# Designing a minibinder against Csm2

Our target was the CRISPR system Cms protein Csm2, from Desulfovibrio.

Target sequence: MIDYYMDKDKQELNPIWVDEKAREAAESFFSEQGALKSSQLRKFYTNVKSLERQYQAAQGEKKIAFARILPMIKLLKAKSEYALKRKVVPESFKTWLWKNVDSVKDASDFKAFLLHFEAVVGFSAQYTKD

Starting binder sequence: SEEDAEEEAEEAEMDREFEAIRRAWKRVVKRIRRRGAKKGITINRLERWFERAMARAEAGDDGDDDDDDDDDDDDDEDQ

Co-folded model of the target and the binder:
Amino acid sequence: MIDYYMDKDKQELNPIWVDEKAREAAESFFSEQGALKSSQLRKFYTNVKSLERQYQAAQGEKKIAFARILPMIKLLKAKSEYALKRKVVPESFKTWLWKNVDSVKDASDFKAFLLHFEAVVGFSAQYTKD
Amino acid sequence: SEEDAEEEAEEAEMDREFEAIRRAWKRVVKRIRRRGAKKGITINRLERWFERAMARAEAGDDGDDDDDDDDDDDDDEDQ
Repeated sequence: MIDYYMDKDKQELNPIWVDEKAREAAESFFSEQGALKSSQLRKFYTNVKSLERQYQAAQGEKKIAFARILPMIKLLKAKSEYALKRKVVPESFKTWLWKNVDSVKDASDFKAFLLHFEAVVGFSAQYTKD
Repeated sequence: SEEDAEEEAEEAEMDREFEAIRRAWKRVVKRIRRRGAKKGITINRLERWFERAMARAEAGDDGDDDDDDDDDDDDDEDQ
């Protein structure tokens, strides 16, 4: 399980999740046979951003708003497994996504996951030289 | 063919977006490393740094964030 935070009550993220860990993840997705295409990374990233936007736009209690999107966050695991079976993502990406989704327990974890994912996208750009 | 040209144009646009994100993220990482790995960084602070970096990347400037060092809250914890 991933512990994103050094201090969760203060929402203090461990910076390795937006530096070293994100760089290593991007490397693993693009260094293997059947490397992840940027279009697939973008597709999953856009899905996560859309869920964050839905959470931020929701009216009412924050816990209820998060509870409504949590099933959609968990659905990413099934989408990644289906993408793996279709051979459009590598196993390293599916494993990484599952580990992150399984670590998301509340909205603070989801924010950290999104920032980690954004950092992965940032570091992955160096592999899109086509 | 026209369909191939459209696909290449879309890929070029996505590549430009990823390049902008990479420029912005490199600046955020620089600030993270300057602060040091011993101290956590609040989510709100990271988002502000990223927003500033994106704005600068879109303006084509990456030279002078070093002077913008007094954010509002947790500088005293290092003392």

Every structure and binding effect that follows was predicted by computer, and none was measured.

## Candidate 1

We began with two binder changes, F to N at position 18 and R to K at position 33, which had no predicted effect on binding. F18 had rested against the target's S38, R42 and V121, which asparagine only grazed. Lysine kept the salt bridge to target D19, and new contacts elsewhere may have offset the lost ring.

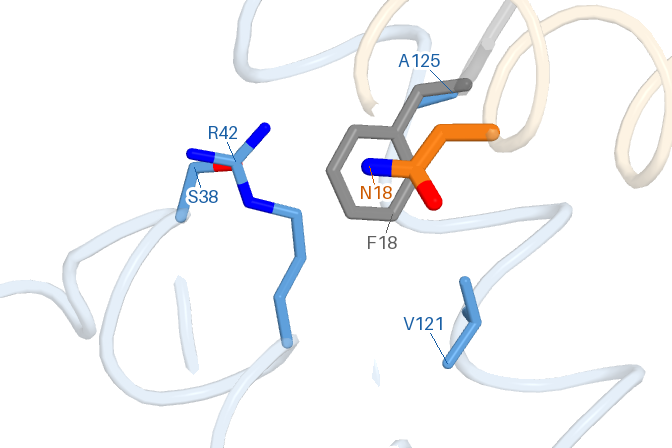
F to N at position 18 is shown near target S38, R42 and V121, with the old side chain gray, the new one orange and target residues blue. Here and below, any dashes link polar atoms that lie close in one sampled model; a bond that most other predictions lack is treated as absent in the text.

## Candidate 2

The variant with F to A at position 18 and I to V at position 43 brought no predicted gain or loss. Alanine gave up most of the ring's contacts. Valine lost target L13 but still met Y5, K111 and L115, and its backbone hydrogen bond to target Q11 survived.

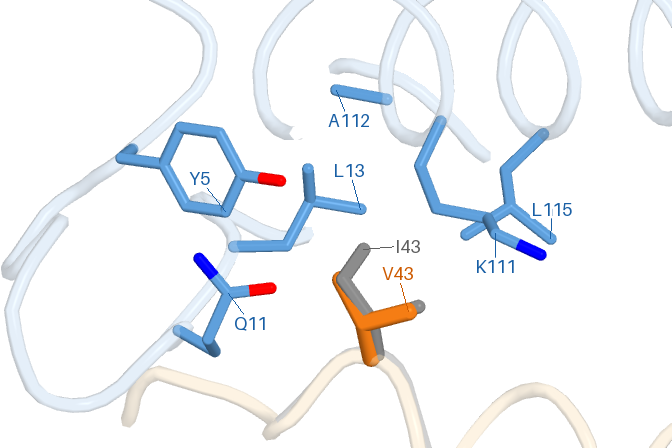
I to V at position 43 is shown among target Y5, L13, K111 and L115.

## Candidate 3

After R to W at position 22, V to A at position 29 and E to T at position 47, predicted binding seemed unchanged. Tryptophan added a contact with target G122, while alanine nearly let go of target F123 and threonine lost the salt bridge to target K111. Gains and losses may have cancelled.

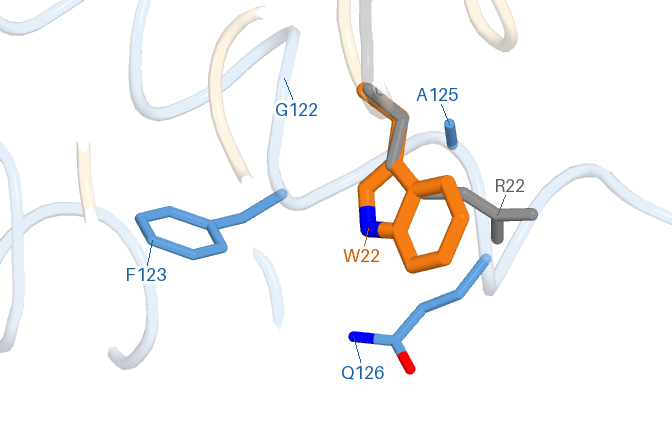
R to W at position 22 appears beside target G122 and A125.

## Candidate 4

In this binder, I to T at position 32 and I to E at position 41 reduced predicted binding. I32 had leaned on target V18, and I41, in the loop, had paired its backbone with target L13. The variant could not be placed reliably, so we could only infer that polar side chains suited this hydrophobic patch poorly.

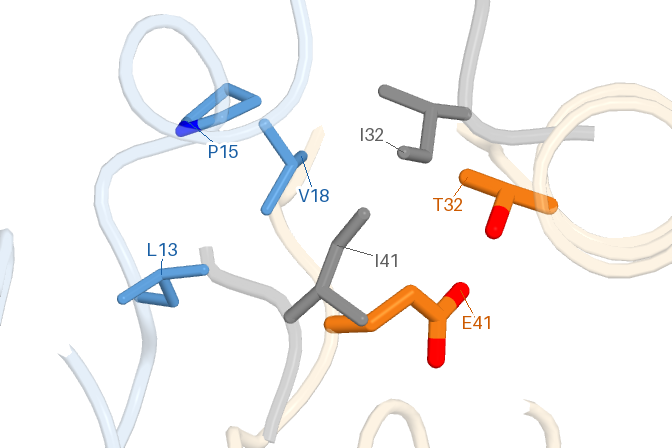
I to E at position 41 and I to T at position 32 appear near target L13, P15 and V18.

## Candidate 5

The computed effect of A to S at position 37 and E to A at position 77 was neutral. Serine, like alanine, merely brushed target M6 and P15. Removing the binder's negative charge near target E12 might have sounded attractive, but both loop positions appeared peripheral.

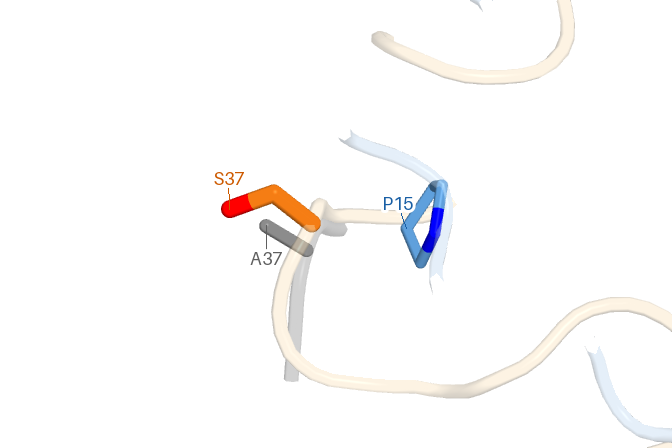
A to S at position 37 is shown near target P15.

## Candidate 6

Changing I to H at position 32 and K to V at position 38 weakened predicted binding. Histidine lost the hydrophobic contact with target V18 and only skimmed P15, while valine lost a faint contact with target M6. Position 32 seemed the likelier cause, though it was not changed alone.

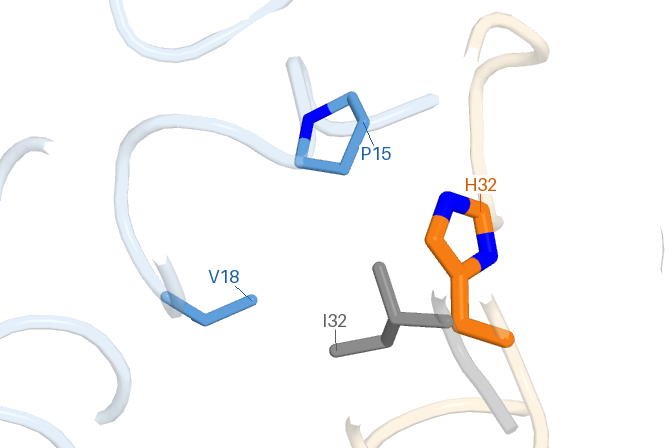
I to H at position 32 appears beside target P15 and V18.

## Candidate 7

The variant with D to R at position 15 and I to V at position 43 was a keeper, predicted to bind better. The local contacts did not explain why: arginine sat near the target's equally positive R42, and valine again lost target L13. Elsewhere, binder M14 reached target T46 and binder R22 gained a hydrogen bond to target S38, so the first helix may have settled differently. Both changes entered the running best.

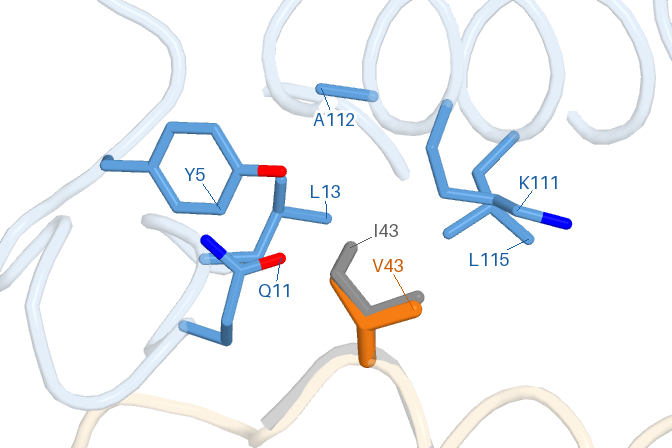
I to V at position 43 is shown with target Y5, Q11, L13, K111 and L115.

## Candidate 8

After R to G at position 33 and I to K at position 41, predicted binding fell sharply, and no trustworthy arrangement of the complex emerged. Glycine removed the side chain that had formed a salt bridge with target D19, and it tends to loosen helices. Lysine brought a charge to the loop that had paired with target L13. Either could have hurt.

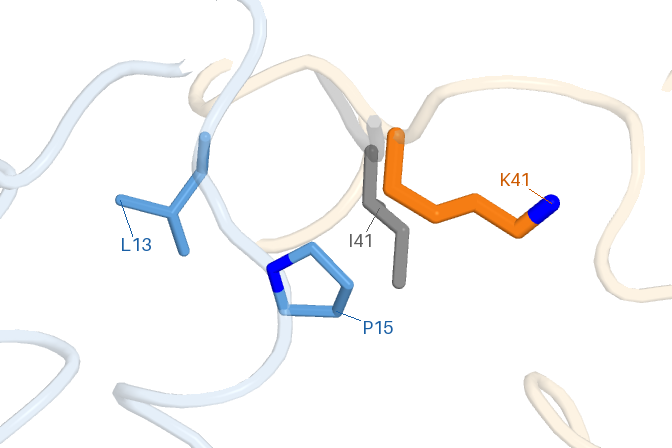
I to K at position 41 appears near target L13 and P15.

## Candidate 9

Here, R to V at position 22, R to N at position 33 and V to Y at position 43 greatly reduced predicted binding. R22 had hydrogen-bonded to target S38, S124 and T128, and R33 had paired with target D19. The shorter replacements probably could not reach, and tyrosine may have crowded valine's niche, but the placement was too uncertain to tell.

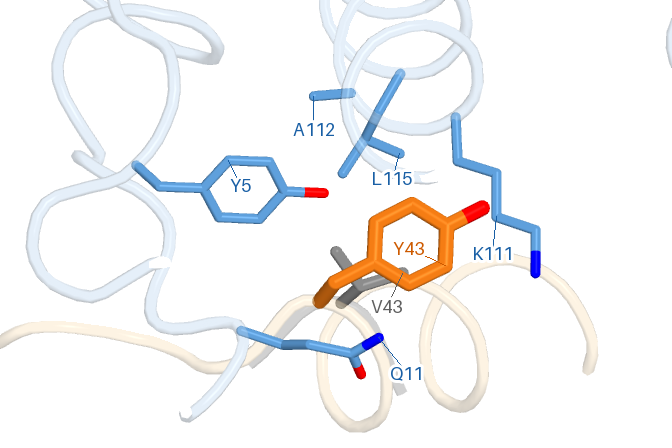
V to Y at position 43 is shown among target Y5, K111 and L115.

## Candidate 10

The modelled effect of K to R at position 39, E to A at position 47 and F to W at position 50 was negative. Position 39 stayed marginal, alanine lost the salt bridge to target K111, and tryptophan added a hydrogen bond to target E118. The larger ring may have carried a cost, but the contacts singled out no cause.

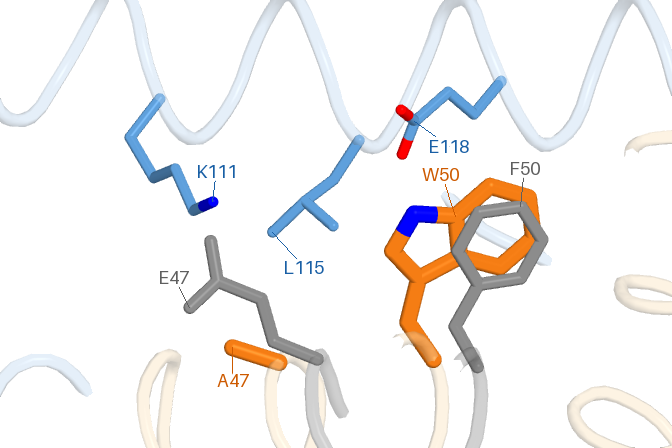
F to W at position 50 and E to A at position 47 appear with target K111, L115 and E118.

## Candidate 11

Changing R to Y at position 33, I to T at position 41 and L to Y at position 46 weakened predicted binding. Threonine preserved the backbone bond to target L13, and Y46 lay against target L13, V18 and L115. Y33, however, found no lasting partner, so the lost salt bridge to target D19 was a plausible contributor.

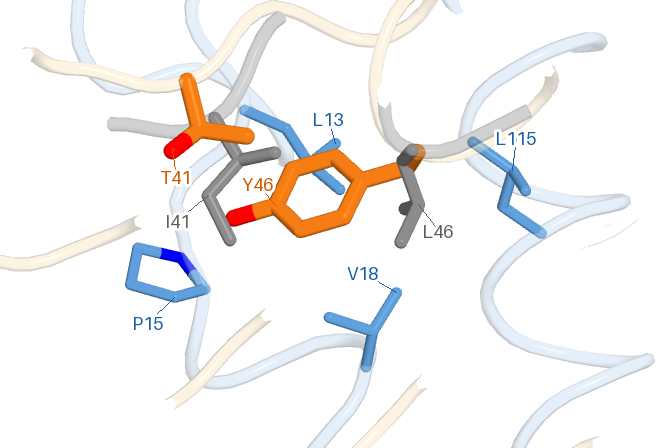
L to Y at position 46 and I to T at position 41 appear near target L13, V18 and L115.

## Candidate 12

The variant with R to Y at position 22 and V to M at position 43 was dropped, with weaker predicted binding. Methionine reached more of the target than valine had, adding L13 and A112. But tyrosine lost arginine's hydrogen bonds to target S38, S124 and T128, which the extra packing perhaps could not repay.

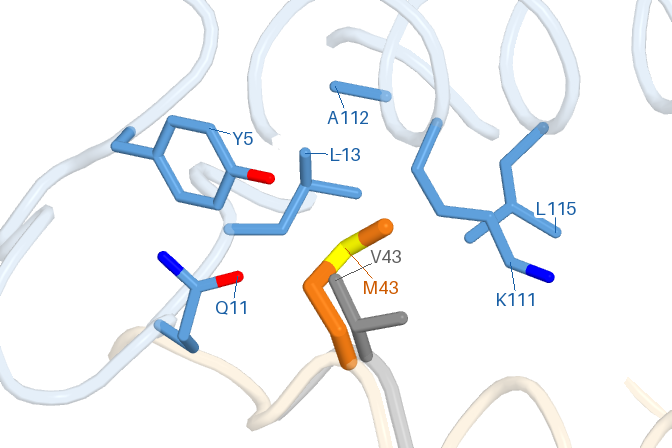
V to M at position 43 is shown among target Y5, L13, K111, A112 and L115.

## Candidate 13

After M to F at position 14 and F to A at position 18, predicted binding improved. F18 had covered target L41, R42, Y45 and V121, while M14 had touched target T46. Now F14 took over most of that patch from one helical turn away, with alanine perhaps making room. Binder E7 and E10 also gained salt bridges to target R42. This became the running best.

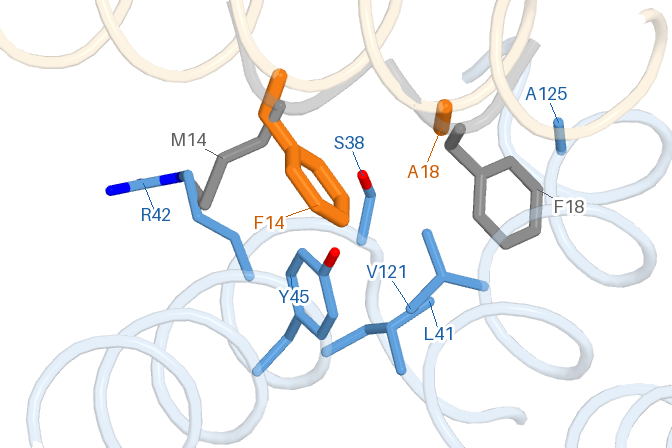
M to F at position 14 and F to A at position 18 appear near target L41, R42, Y45 and V121, with the old binder laid onto the new pose.

## Candidate 14

In this binder, E to A at position 11 and K to E at position 26 did not alter predicted binding. Alanine gave up a hydrogen bond to target S38 and a salt bridge to target R42. Previously idle position 26 gained a salt bridge to target R23, possibly an even trade.

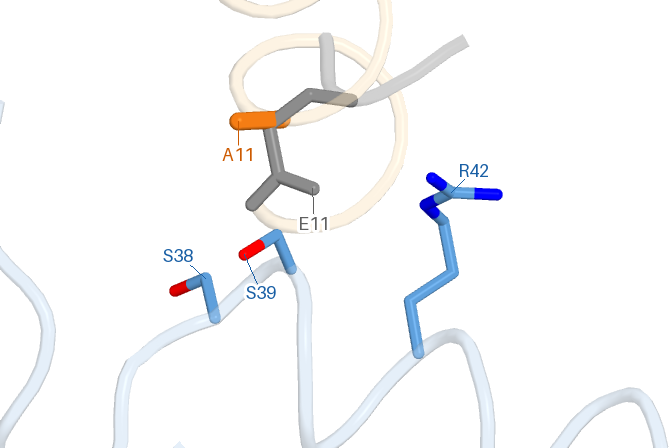
E to A at position 11 is shown beside target S38, S39 and R42.

## Candidate 15

The predicted effect of E to D at position 6, R to D at position 15 and W to L at position 49 was negative. Positions 6 and 49 had no stable target contact before or after. R15 had bonded to the backbone of target T128 and K129 and paired with D130, whereas aspartate reached only target S38. That suggested a role for the charge reversal.

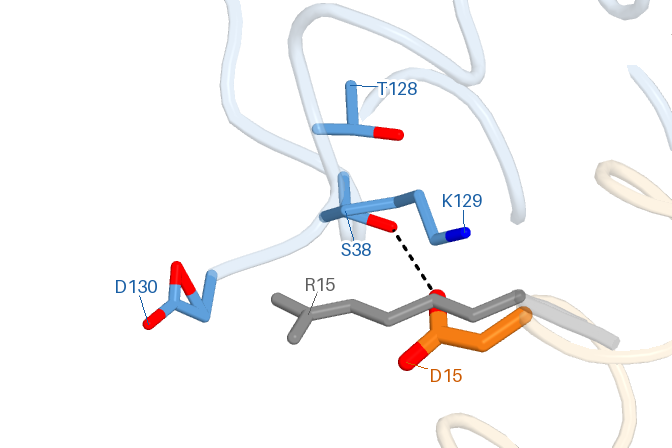
R to D at position 15 appears with target S38, T128, K129 and D130.

## Candidate 16

Changing I to A at position 21, K to G at position 38 and E to A at position 47 improved predicted binding. Yet all three shed contacts, with target G122, M6 and K111 respectively. Meanwhile, binder F14 gained target Y45 and binder W25 gained target L115, so trimming side chains may have let the rings seat better. All three changes joined the running best.

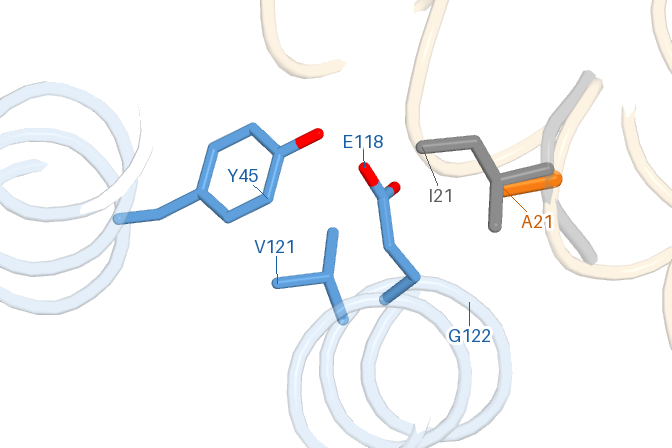
I to A at position 21 is shown near target V121 and G122.

## Candidate 17

The variant with A to E at position 12 and K to R at position 39 gave neither gain nor loss in computed binding. Neither position engaged the target consistently, before or after, which probably explained the indifference.

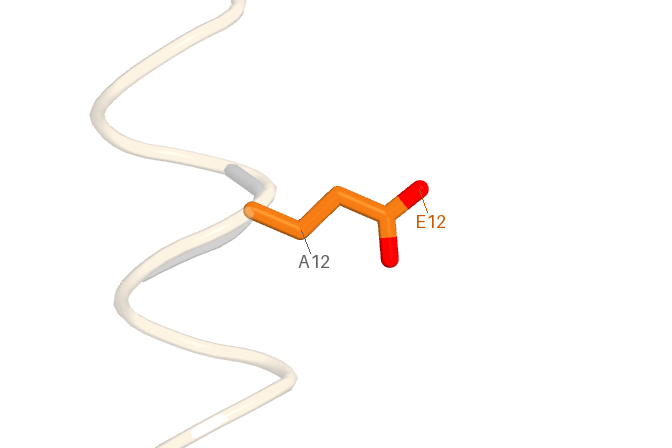
A to E at position 12 is shown with no target residue close enough to draw.

## Candidate 18

After E to F at position 17 and A to G at position 37, predicted binding looked unchanged. Phenylalanine made new contacts with target Y45 and V121, while position 37 stayed unengaged. Binder W25 lost its hydrogen bond to the backbone of target E118, perhaps offsetting the gain. The running best stood.

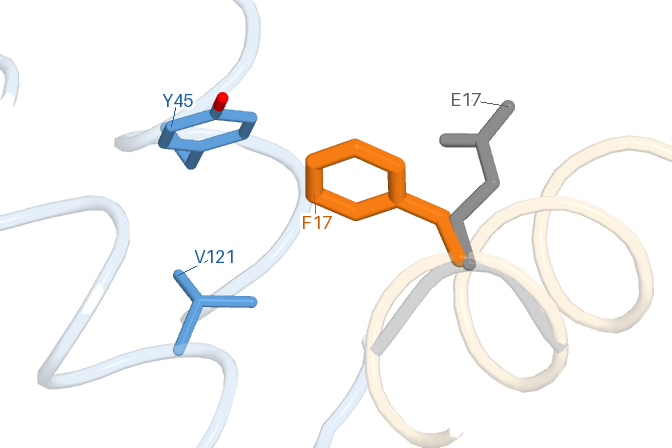
E to F at position 17 appears beside target Y45 and V121.

## The overall best and its lessons

Candidate 16 was the overall best, predicted to bind far better than the start. It carried F14, R15, A18, A21, G38, V43 and A47 as its new residues.

Final binder sequence: SEEDAEEEAEEAEFRREAEAARRAWKRVVKRIRRRGAGKGITVNRLARWFERAMARAEAGDDGDDDDDDDDDDDDDEDQ

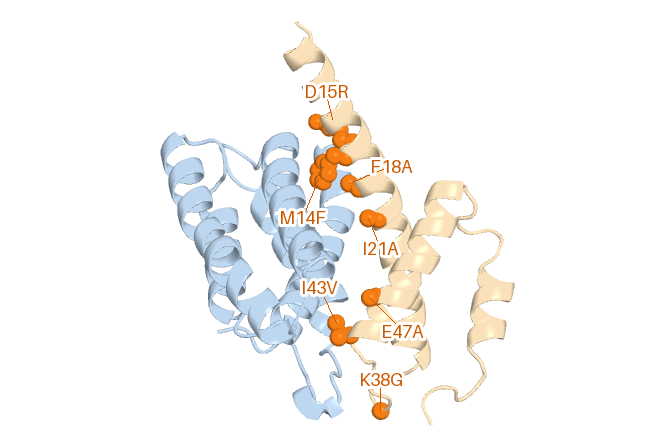
The whole final complex is shown with the target pale blue, the binder pale orange and side chains that differ from the start as orange spheres.

So what did this target want? The predictions favored aromatic anchors on the binder's first helix: F14 against target L41, R42, Y45 and V121, and W25, which was never varied, against target V18, L115 and F123. Small residues at binder positions 18 and 21 went well with them. Around that core, binder glutamates faced target R42, binder R15 reached the target's tail, and a positive side chain at position 33 met target D19.

Further along, the predictions favored hydrophobic I32 and I41, a compact branched residue at position 43, and backbone bonds from positions 41 and 43 to target L13 and Q11. The salt bridge to target K111 was dispensable.

Because changes always came in groups, the warnings remained inferences: avoid polar residues at binder positions 32 and 41, loss of the positive charge at 15 or 33, and extra bulk at 43. Added contacts alone did not reliably improve predicted binding.